# Nanobody variants against an archaeal tRNA-binding domain

The target, from a tRNA-binding domain-containing protein of Candidatus Micrarchaeota: MATLEDFQKLDLRVGKVIDVQDADTKKPMYVLKIDFGELGIKQAIAGIKPFYTEEEILNKKFIFVVNIEPKKIANVLSECMILAASFNDKEKVVILQPEKDIEIGSKVS

The starting nanobody: EVQLVESGGGLVQPGGSLRLSCVGSGRISSVIAMGWYRQAPGQEPEFLARIYRRGDSSYADSVKGRFTISRDLAKSTVYLQMDYLKPEDTAVYYCNAYETPGGRQAWGQGTQVTVSS

Co-folded model of the target and the binder:
């Protein structure tokens, strides 16, 4: 059973995607660059390419975990993770957004 | 590799204005964002403003309305216009560039801004 203290270990932030590139991986993935305001720009590798075009994600705000352990994939250091809902073993994947507009770098709780 | 050189710092009275410049050289084509930070003695660096490759900008709340980031692409230069300066704005100001795809950052050497009467 997760406690409130367990949940509070995650640093969840609103970030703006400012760059989208294809990852050099066998699976179809994007390399995202995300501006978190005072937290700076971080990058992520995300397996959302089968579900989203660059136009659908560039310049838009989404929700990320920013304190996840960095992992090097395809010579890119993945520093954060985009939050998404998935259905039926990734038959559908939908990335999460703030319901109303809010400042980049806002903490999510 | 990207190299950044800041200039335009100096001594200015409260209420005054100053324009900082950051000239970039090297592999500029890899840069997706440039920005300004400042650091006062004994404090953590503070983000001020960022301008993206596509020309739009973002600002820290603390300087919104007083500071304006802009650029001149022909000169590979990014500017920070600072208006209504206060003693609290005294700091070393740093230019920063963020590169793609590797995620490298370049930093200038900094320029001192001192606001005092």
């Amino acid at each position: 059973m997760a406690t409130l203290e367990d949940f509070q270990k995650l640093d969840l932030r609103v970030g703006k995607v400012i760059d989208v590139q294809d990852a050099d991986t066998k699976k179809p993935m994007y390399v995202l660059k995300i501006d978190f305001g005072e937290l700076g720009i971080k990058q992520a590798i995300a397996g959302i390419k089968p579900f989203y075009t660059e136009e659908e994600i560039l310049n838009k705000k989404f929700i990320f975990v920013v304190n996840i352990e960095p992992k090097k994939i395809a010579n890119v250091l993945s520093e954060c993770m985009i939050l998404a809902a998935s259905f039926n073993d990734k038959e559908k994947v939908v990335i999460l957004q703030p319901e109303k507009d809010i400042e980049i770098g806002s903490k999510v709780s | 590799e990207v190299q950044l050189v800041e200039s335009g710092g100096g001594l200015v009275q409260p209420g005054g204005s100053l324009r900082l410049s950051c000239v970039g050289s090297g592999r500029i084509s890899s840069v997706i964002a440039m920005g300004w930070y400042r650091q006062a003695p004994g404090q953590e660096p503070e983000f001020l403003a960022r301008i993206y490759r596509r020309g739009d900008s973002s600002y820290a709340d603390s300087v919104k309305g007083r500071f304006t980031i802009s650029r001149d692409l022909a000169k590979s230069t990014v500017y920070l216009q600072m208006d209504y300066l206060k003693p609290e704005d005294t700091a070393v100001y740093y230019c920063n560039a963020y590169e793609t795809p590797g995620g490298r950052q370049a930093w200038g050497q900094g320029t001192q801004v001192t606001v005092s009467s």

The site lies mainly on β-strands, where the target's hydrophobic Ile18 and Ile41 sit among its charged Lys16, Asp19, Lys33 and Asp35. Every structure and outcome here is computed, not measured. Each variant is built from and compared with the parent, the best design so far. Numbering is sequential along each chain, and residues belong to the binder unless assigned to the target.

## 1. Tyr98Phe

Tyr98Phe may leave the binder about as potent as the parent. In CDR3, Tyr98 lies against target Ile41; phenylalanine keeps that contact and also meets target Lys33. The hydroxyl therefore seems dispensable here, but the parent stands.

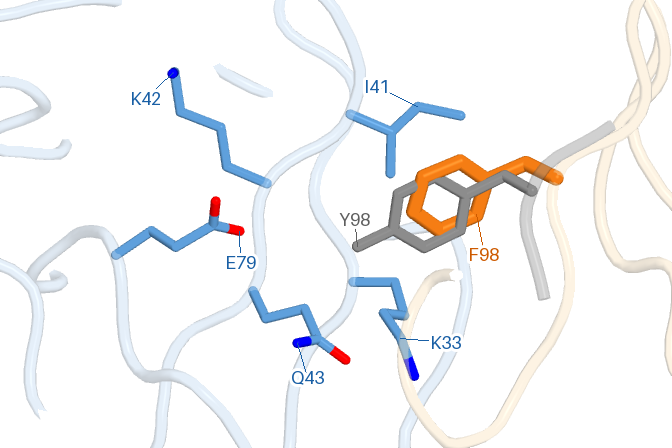
Tyr98Phe near target Lys33 and Ile41, with the old side chain gray, the new one orange and target residues blue. Throughout, dashed lines are the polar contacts of just the one model drawn; only those that persist from model to model count as bonds in the text.

## 2. Ile32Met/Asp56Lys/Pro101Asp

Ile32Met/Asp56Lys/Pro101Asp is predicted to be a far worse binder. In the parent, Ile32 of CDR1 rests on target Ile18, Asp19 and Lys33, Asp56 of CDR2 pairs with target Lys16, and Pro101 of CDR3 grazes target Lys33. The variant cannot be placed reliably. Replacing a salt bridge with like charges may hurt, but the three effects cannot be separated.

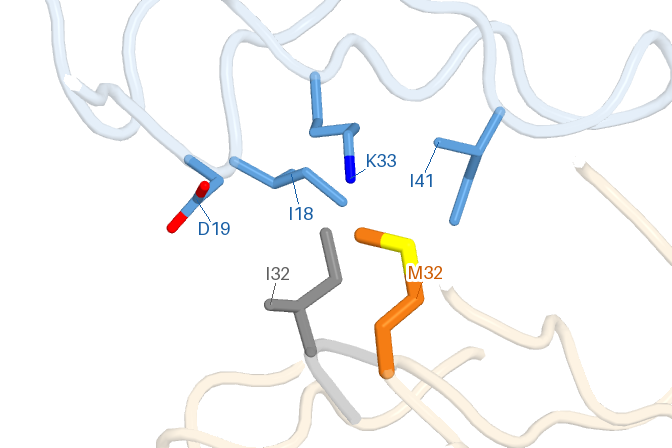
Ile32Met beside target Ile18, Asp19, Lys33 and Ile41.

## 3. Gly103Trp

Predicted binding by the Gly103Trp variant trails that of the parent. Gly103 of CDR3 only brushes target Lys33, and with tryptophan the binding mode becomes uncertain. The large, rigid indole may fit poorly there.

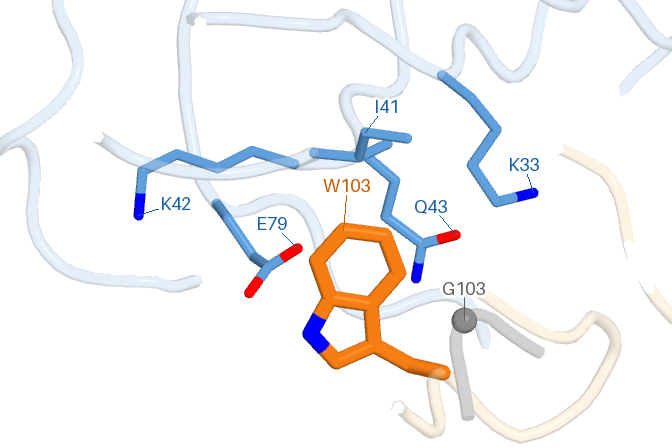
Gly103Trp near target Lys33, Ile41, Lys42 and Gln43.

## 4. Ile32Ser

Ile32Ser may make the binder far less potent. No dependable pose emerges. Small, polar serine presumably cannot replace isoleucine's hydrophobic contact with target Ile18 and the aliphatic stem of target Lys33.

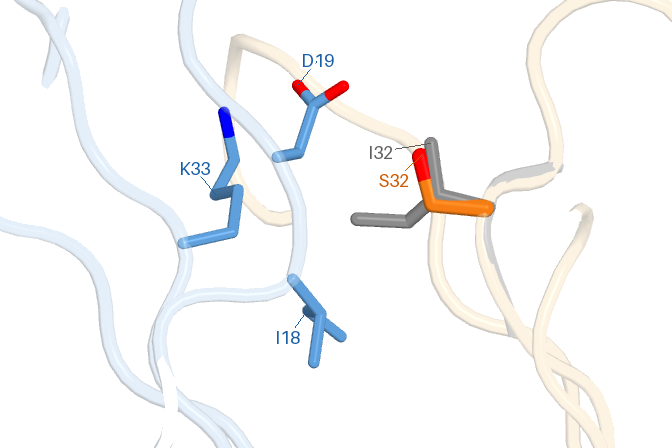
Ile32Ser overlaid on the parent's pose, with target Ile18, Asp19 and Lys33.

## 5. Arg50Gln

Arg50Gln is likely a worse binder, according to the prediction. Arg50 of CDR2 forms a salt bridge with target Asp35 and lies against target Ile41. The variant's position is unresolved, but shorter, neutral glutamine cannot supply that charge pair, which plausibly explains the loss.

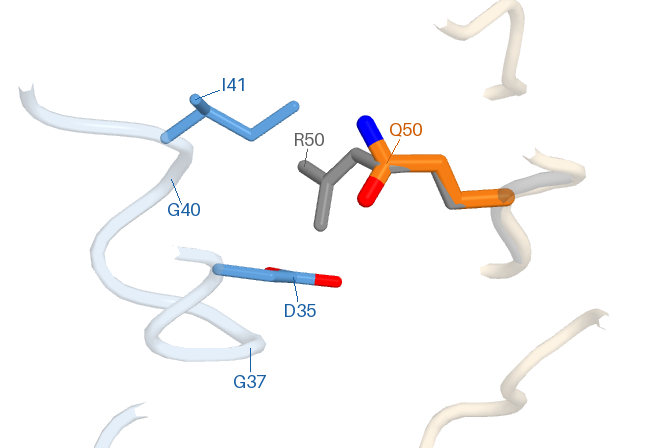
Arg50Gln overlaid on the parent's pose, with target Asp35, Gly37 and Ile41.

## 6. Ser58Ala/Tyr98Asn/Pro101Ile

Modelled binding by Ser58Ala/Tyr98Asn/Pro101Ile falls below the parent's. Ser58 of CDR2 and Pro101 make only marginal contacts, whereas Tyr98 covers target Ile41. Losing that ring is a reasonable suspect, although neither a trustworthy pose nor an isolated mutation confirms it.

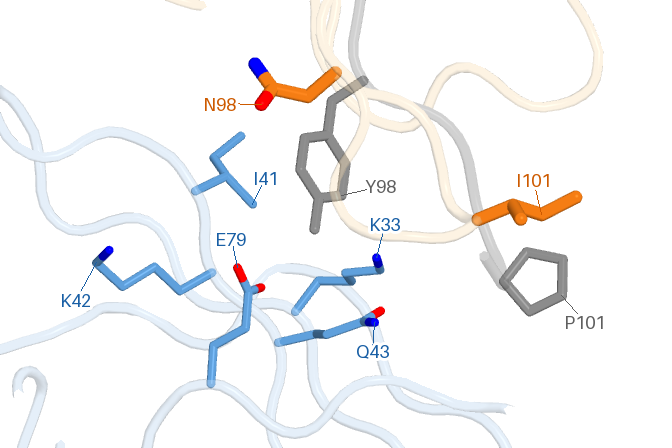
Tyr98Asn and Pro101Ile near target Lys33, Ile41 and Gln43.

## 7. Tyr52Trp/Thr100Ser

Tyr52Trp/Thr100Ser is expected to render the binder far less potent. Tyr52 of CDR2 sits on target Ile18 and hydrogen-bonds to target Asp35, while Thr100 of CDR3 hydrogen-bonds to target Asp19 and Lys33. The variant has no settled pose. Tryptophan is bulkier and lacks the hydroxyl, and serine gives up a methyl group; either change could contribute.

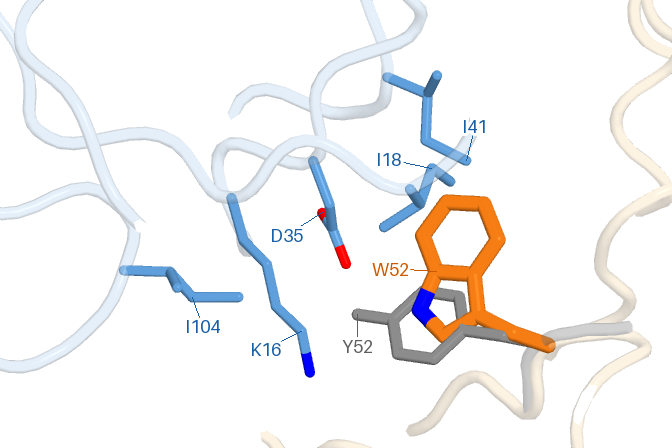
Tyr52Trp overlaid on the parent's pose, with target Lys16, Ile18 and Asp35.

## 8. Tyr52Phe/Tyr98Arg/Gly102Thr

Tyr52Phe/Tyr98Arg/Gly102Thr is probably a much worse binder in the model. Phe52 cannot hydrogen-bond to target Asp35, Arg98 replaces the ring on target Ile41 with a charged chain, and Thr102 restricts a CDR3 glycine that skims target Gln43. With no reliable placement, the cause remains open.

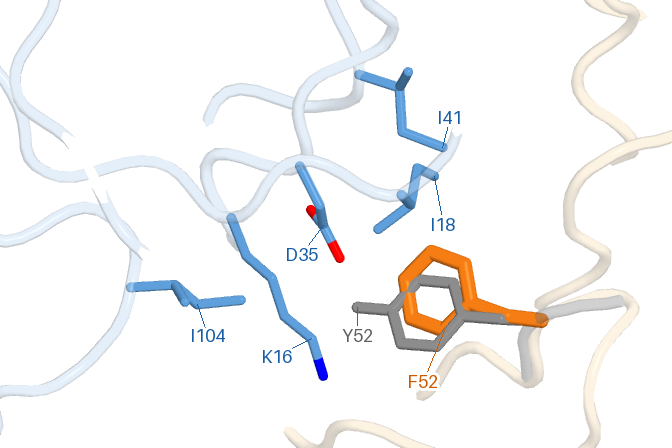
Tyr52Phe overlaid on the parent's pose, with target Ile18, Asp35 and Ile41.

## 9. Ile32Asn/Arg54Tyr/Ser58Lys

Computed binding by Ile32Asn/Arg54Tyr/Ser58Lys lags far behind the parent's, and the pose is uncertain. A polar residue again replaces Ile32, echoing the serine variant. However, Arg54 of CDR2 rests on target Leu58 and Ser58 lies near target Asp35 and Ile104, so those mutations may also matter.

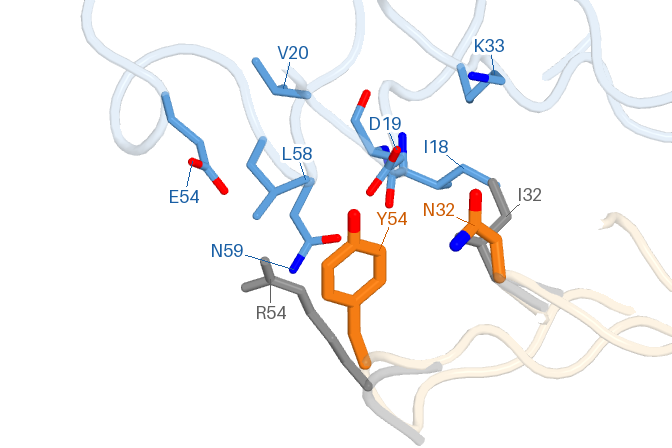
Arg54Tyr and Ile32Asn overlaid on the parent's pose, with target Ile18, Asp19, Glu54 and Leu58.

## 10. Ile32Leu

Ile32Leu may render the binder more potent. Leucine keeps the contacts with target Ile18, Asp19 and Lys33. Elsewhere, framework Phe47 gains a backbone hydrogen bond to target Glu38 and contact with target Ile104, while Tyr52 reaches target Lys16. Moving the branch point without changing size or hydrophobicity may let the whole interface seat better. This variant becomes the parent.

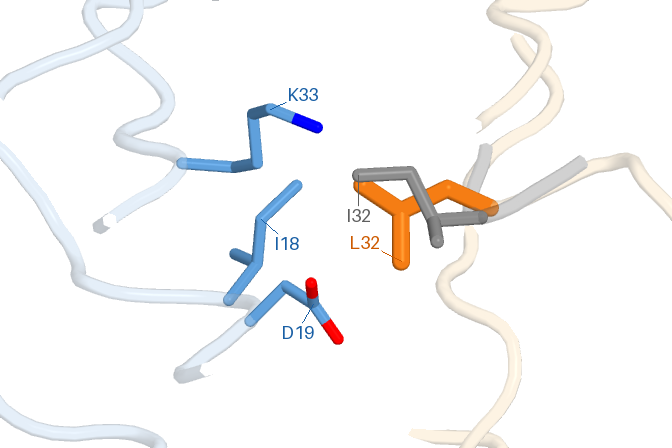
Ile32Leu beside target Ile18, Asp19 and Lys33.

## 11. Ser57Met

Ser57Met is predicted to be a much poorer binder. Ser57 of CDR2 has only a glancing contact with target Lys16, and the variant cannot be positioned with confidence. The contacts do not explain so large a loss.

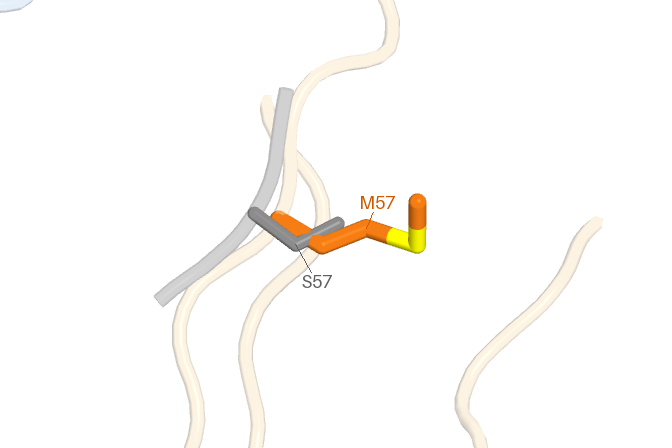
Ser57Met, with no target residue close enough to be drawn.

## 12. Leu32Phe

Predicted binding by Leu32Phe falls far short of the parent's, with no convincing pose. Hydrophobicity alone seems insufficient: the space against target Ile18, Asp19 and Lys33 apparently suits a branched aliphatic side chain better than a broad ring.

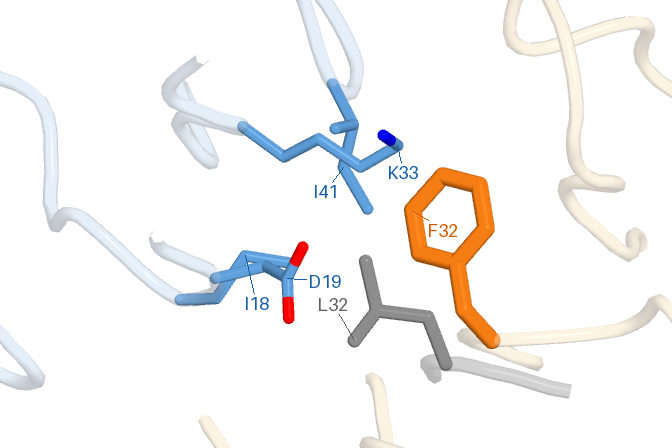
Leu32Phe beside target Ile18, Asp19, Lys33 and Ile41.

## 13. Ala33Lys/Ser57Phe

Ala33Lys/Ser57Phe may leave the binder far less potent. Ala33 of CDR1 lightly touches target Ile18 and Ile41, an unpromising setting for a long, charged residue. Position 57 also grows, as in Ser57Met. The pose is unresolved, and either mutation could be responsible.

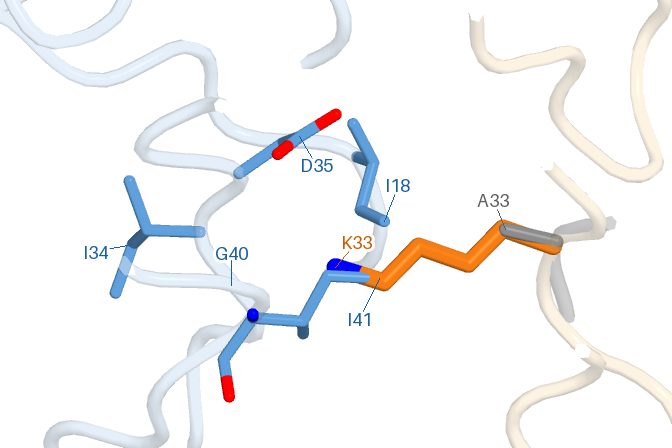
Ala33Lys overlaid on the parent's pose, with target Ile18, Asp35 and Ile41.

## 14. Tyr52Gln

Tyr52Gln is expected to be a far worse binder. Glutamine retains the hydrogen bond to target Asp35 and contact with target Ile18, but loses tyrosine's packing against target Lys16 and Asp35. Phe47 also loses its recently gained contacts, and Arg54 leaves target Leu58. The hydrogen bond appears insufficient without the ring.

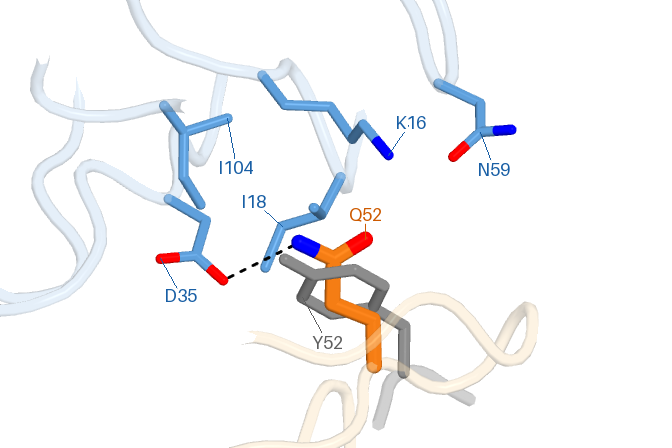
Tyr52Gln near target Lys16, Ile18 and Asp35.

## 15. Val31Leu/Arg104Lys

Modelled binding by Val31Leu/Arg104Lys surpasses the parent's. Neither position, in CDR1 and CDR3 respectively, contacts the target consistently before or after, but Leu32 now also reaches target Ile41. The benefit may be indirect and cannot be assigned to either mutation. Both are carried forward.

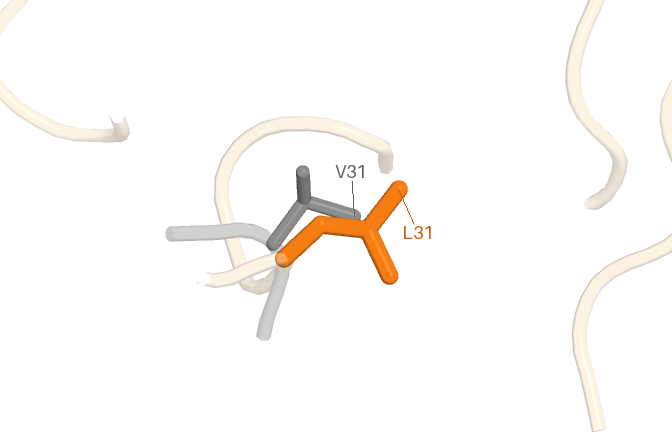
Val31Leu, with no target residue close enough to be drawn.

## 16. Pro101Glu

Pro101Glu is predicted to leave potency about unchanged. Proline's faint contact with target Lys33 disappears, and glutamate finds no steady partner. Thr100 gains a backbone hydrogen bond to target Lys33, while Lys64 loses a salt bridge with target Glu103, changes that may offset each other. Proline is retained.

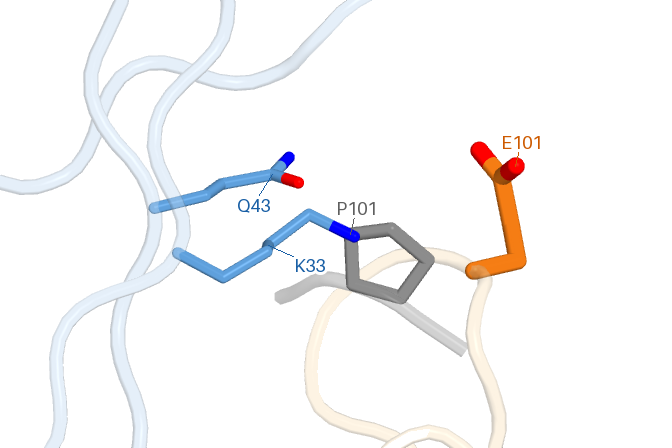
Pro101Glu near target Lys33 and Gln43.

## 17. Gly103Leu

Gly103Leu is probably a better binder in the model. Glycine makes no lasting contact in this parent, whereas leucine packs against target Lys33, Ile41, Lys42 and Gln43. Smaller and more flexible than the tryptophan tried in an earlier parent, it seems to fit this patch. The variant becomes the parent.

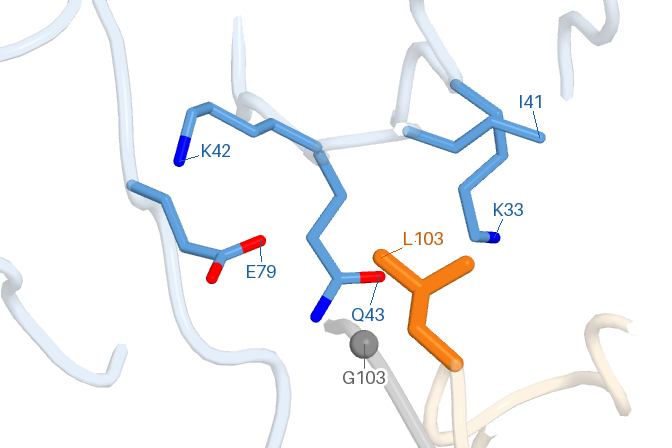
Gly103Leu beside target Lys33, Ile41, Lys42 and Gln43.

## 18. Ser30Lys/Met34Val/Asp56Phe

Computed binding by Ser30Lys/Met34Val/Asp56Phe exceeds the parent's. Positions 30 and 34 of CDR1 make no steady target contact in either design. Position 56 trades its salt bridge with target Lys16 for packing against target Leu58 and Asn59. Tyr52 also loses contact with target Lys16, and Lys64 its pairing with target Glu103. The new ring may outweigh these losses, but its effect is not isolated. All three mutations are kept.

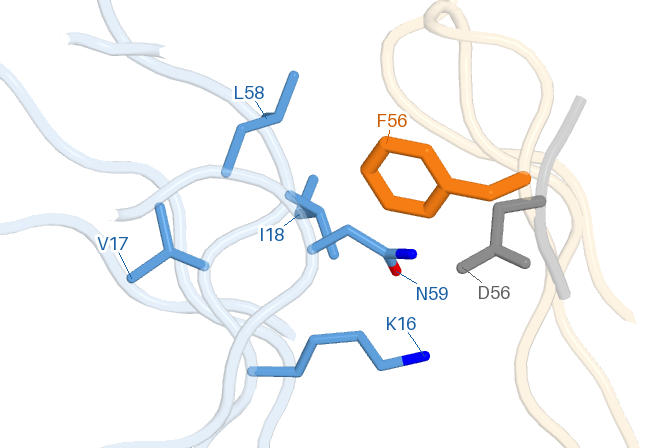
Asp56Phe near target Lys16, Leu58 and Asn59.

## What the target favors

The best design carries Ser30Lys/Val31Leu/Ile32Leu/Met34Val/Asp56Phe/Gly103Leu/Arg104Lys. It has a confidently modelled interface and is predicted to bind far better than the starting nanobody.

Its sequence: EVQLVESGGGLVQPGGSLRLSCVGSGRISKLLAVGWYRQAPGQEPEFLARIYRRGFSSYADSVKGRFTISRDLAKSTVYLQMDYLKPEDTAVYYCNAYETPGLKQAWGQGTQVTVSS

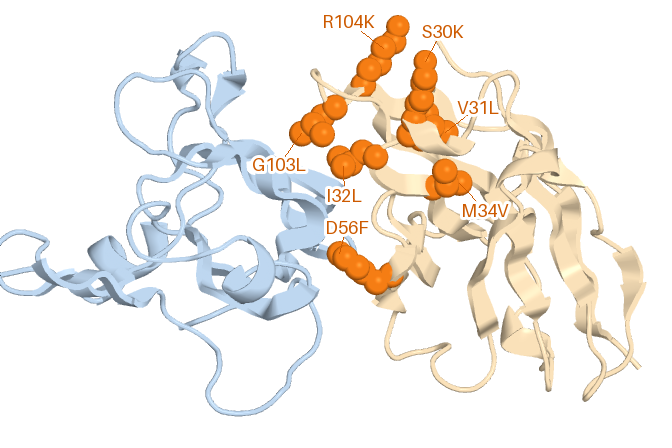
The final complex, with the target pale blue, the binder pale orange and side chains that differ from the start as orange spheres.

The predictions favor close hydrophobic packing around target Ile18 and Ile41: leucine at 32, leucine at 103 and an aromatic ring at 98. Beside these, target Asp35 is best served by the positive charge of Arg50 and by Tyr52, which combines a hydrogen bond with a ring.

Around this core, the final model has Phe47 against target Gly37 and Glu38, and Phe56 against target Leu58 and Asn59. Arg53 and Arg54 form salt bridges with target Asp19 and Glu54, respectively, while the Ser57 backbone and Ser58 hydrogen-bond to target Lys16. Framework Asp61 lies near target Glu103, a like-charge pairing that remains untested.

The predictions disfavor small polar or aromatic residues at 32, loss of the charge at 50 or the ring at 52, bulky side chains at 57, and tryptophan at 103.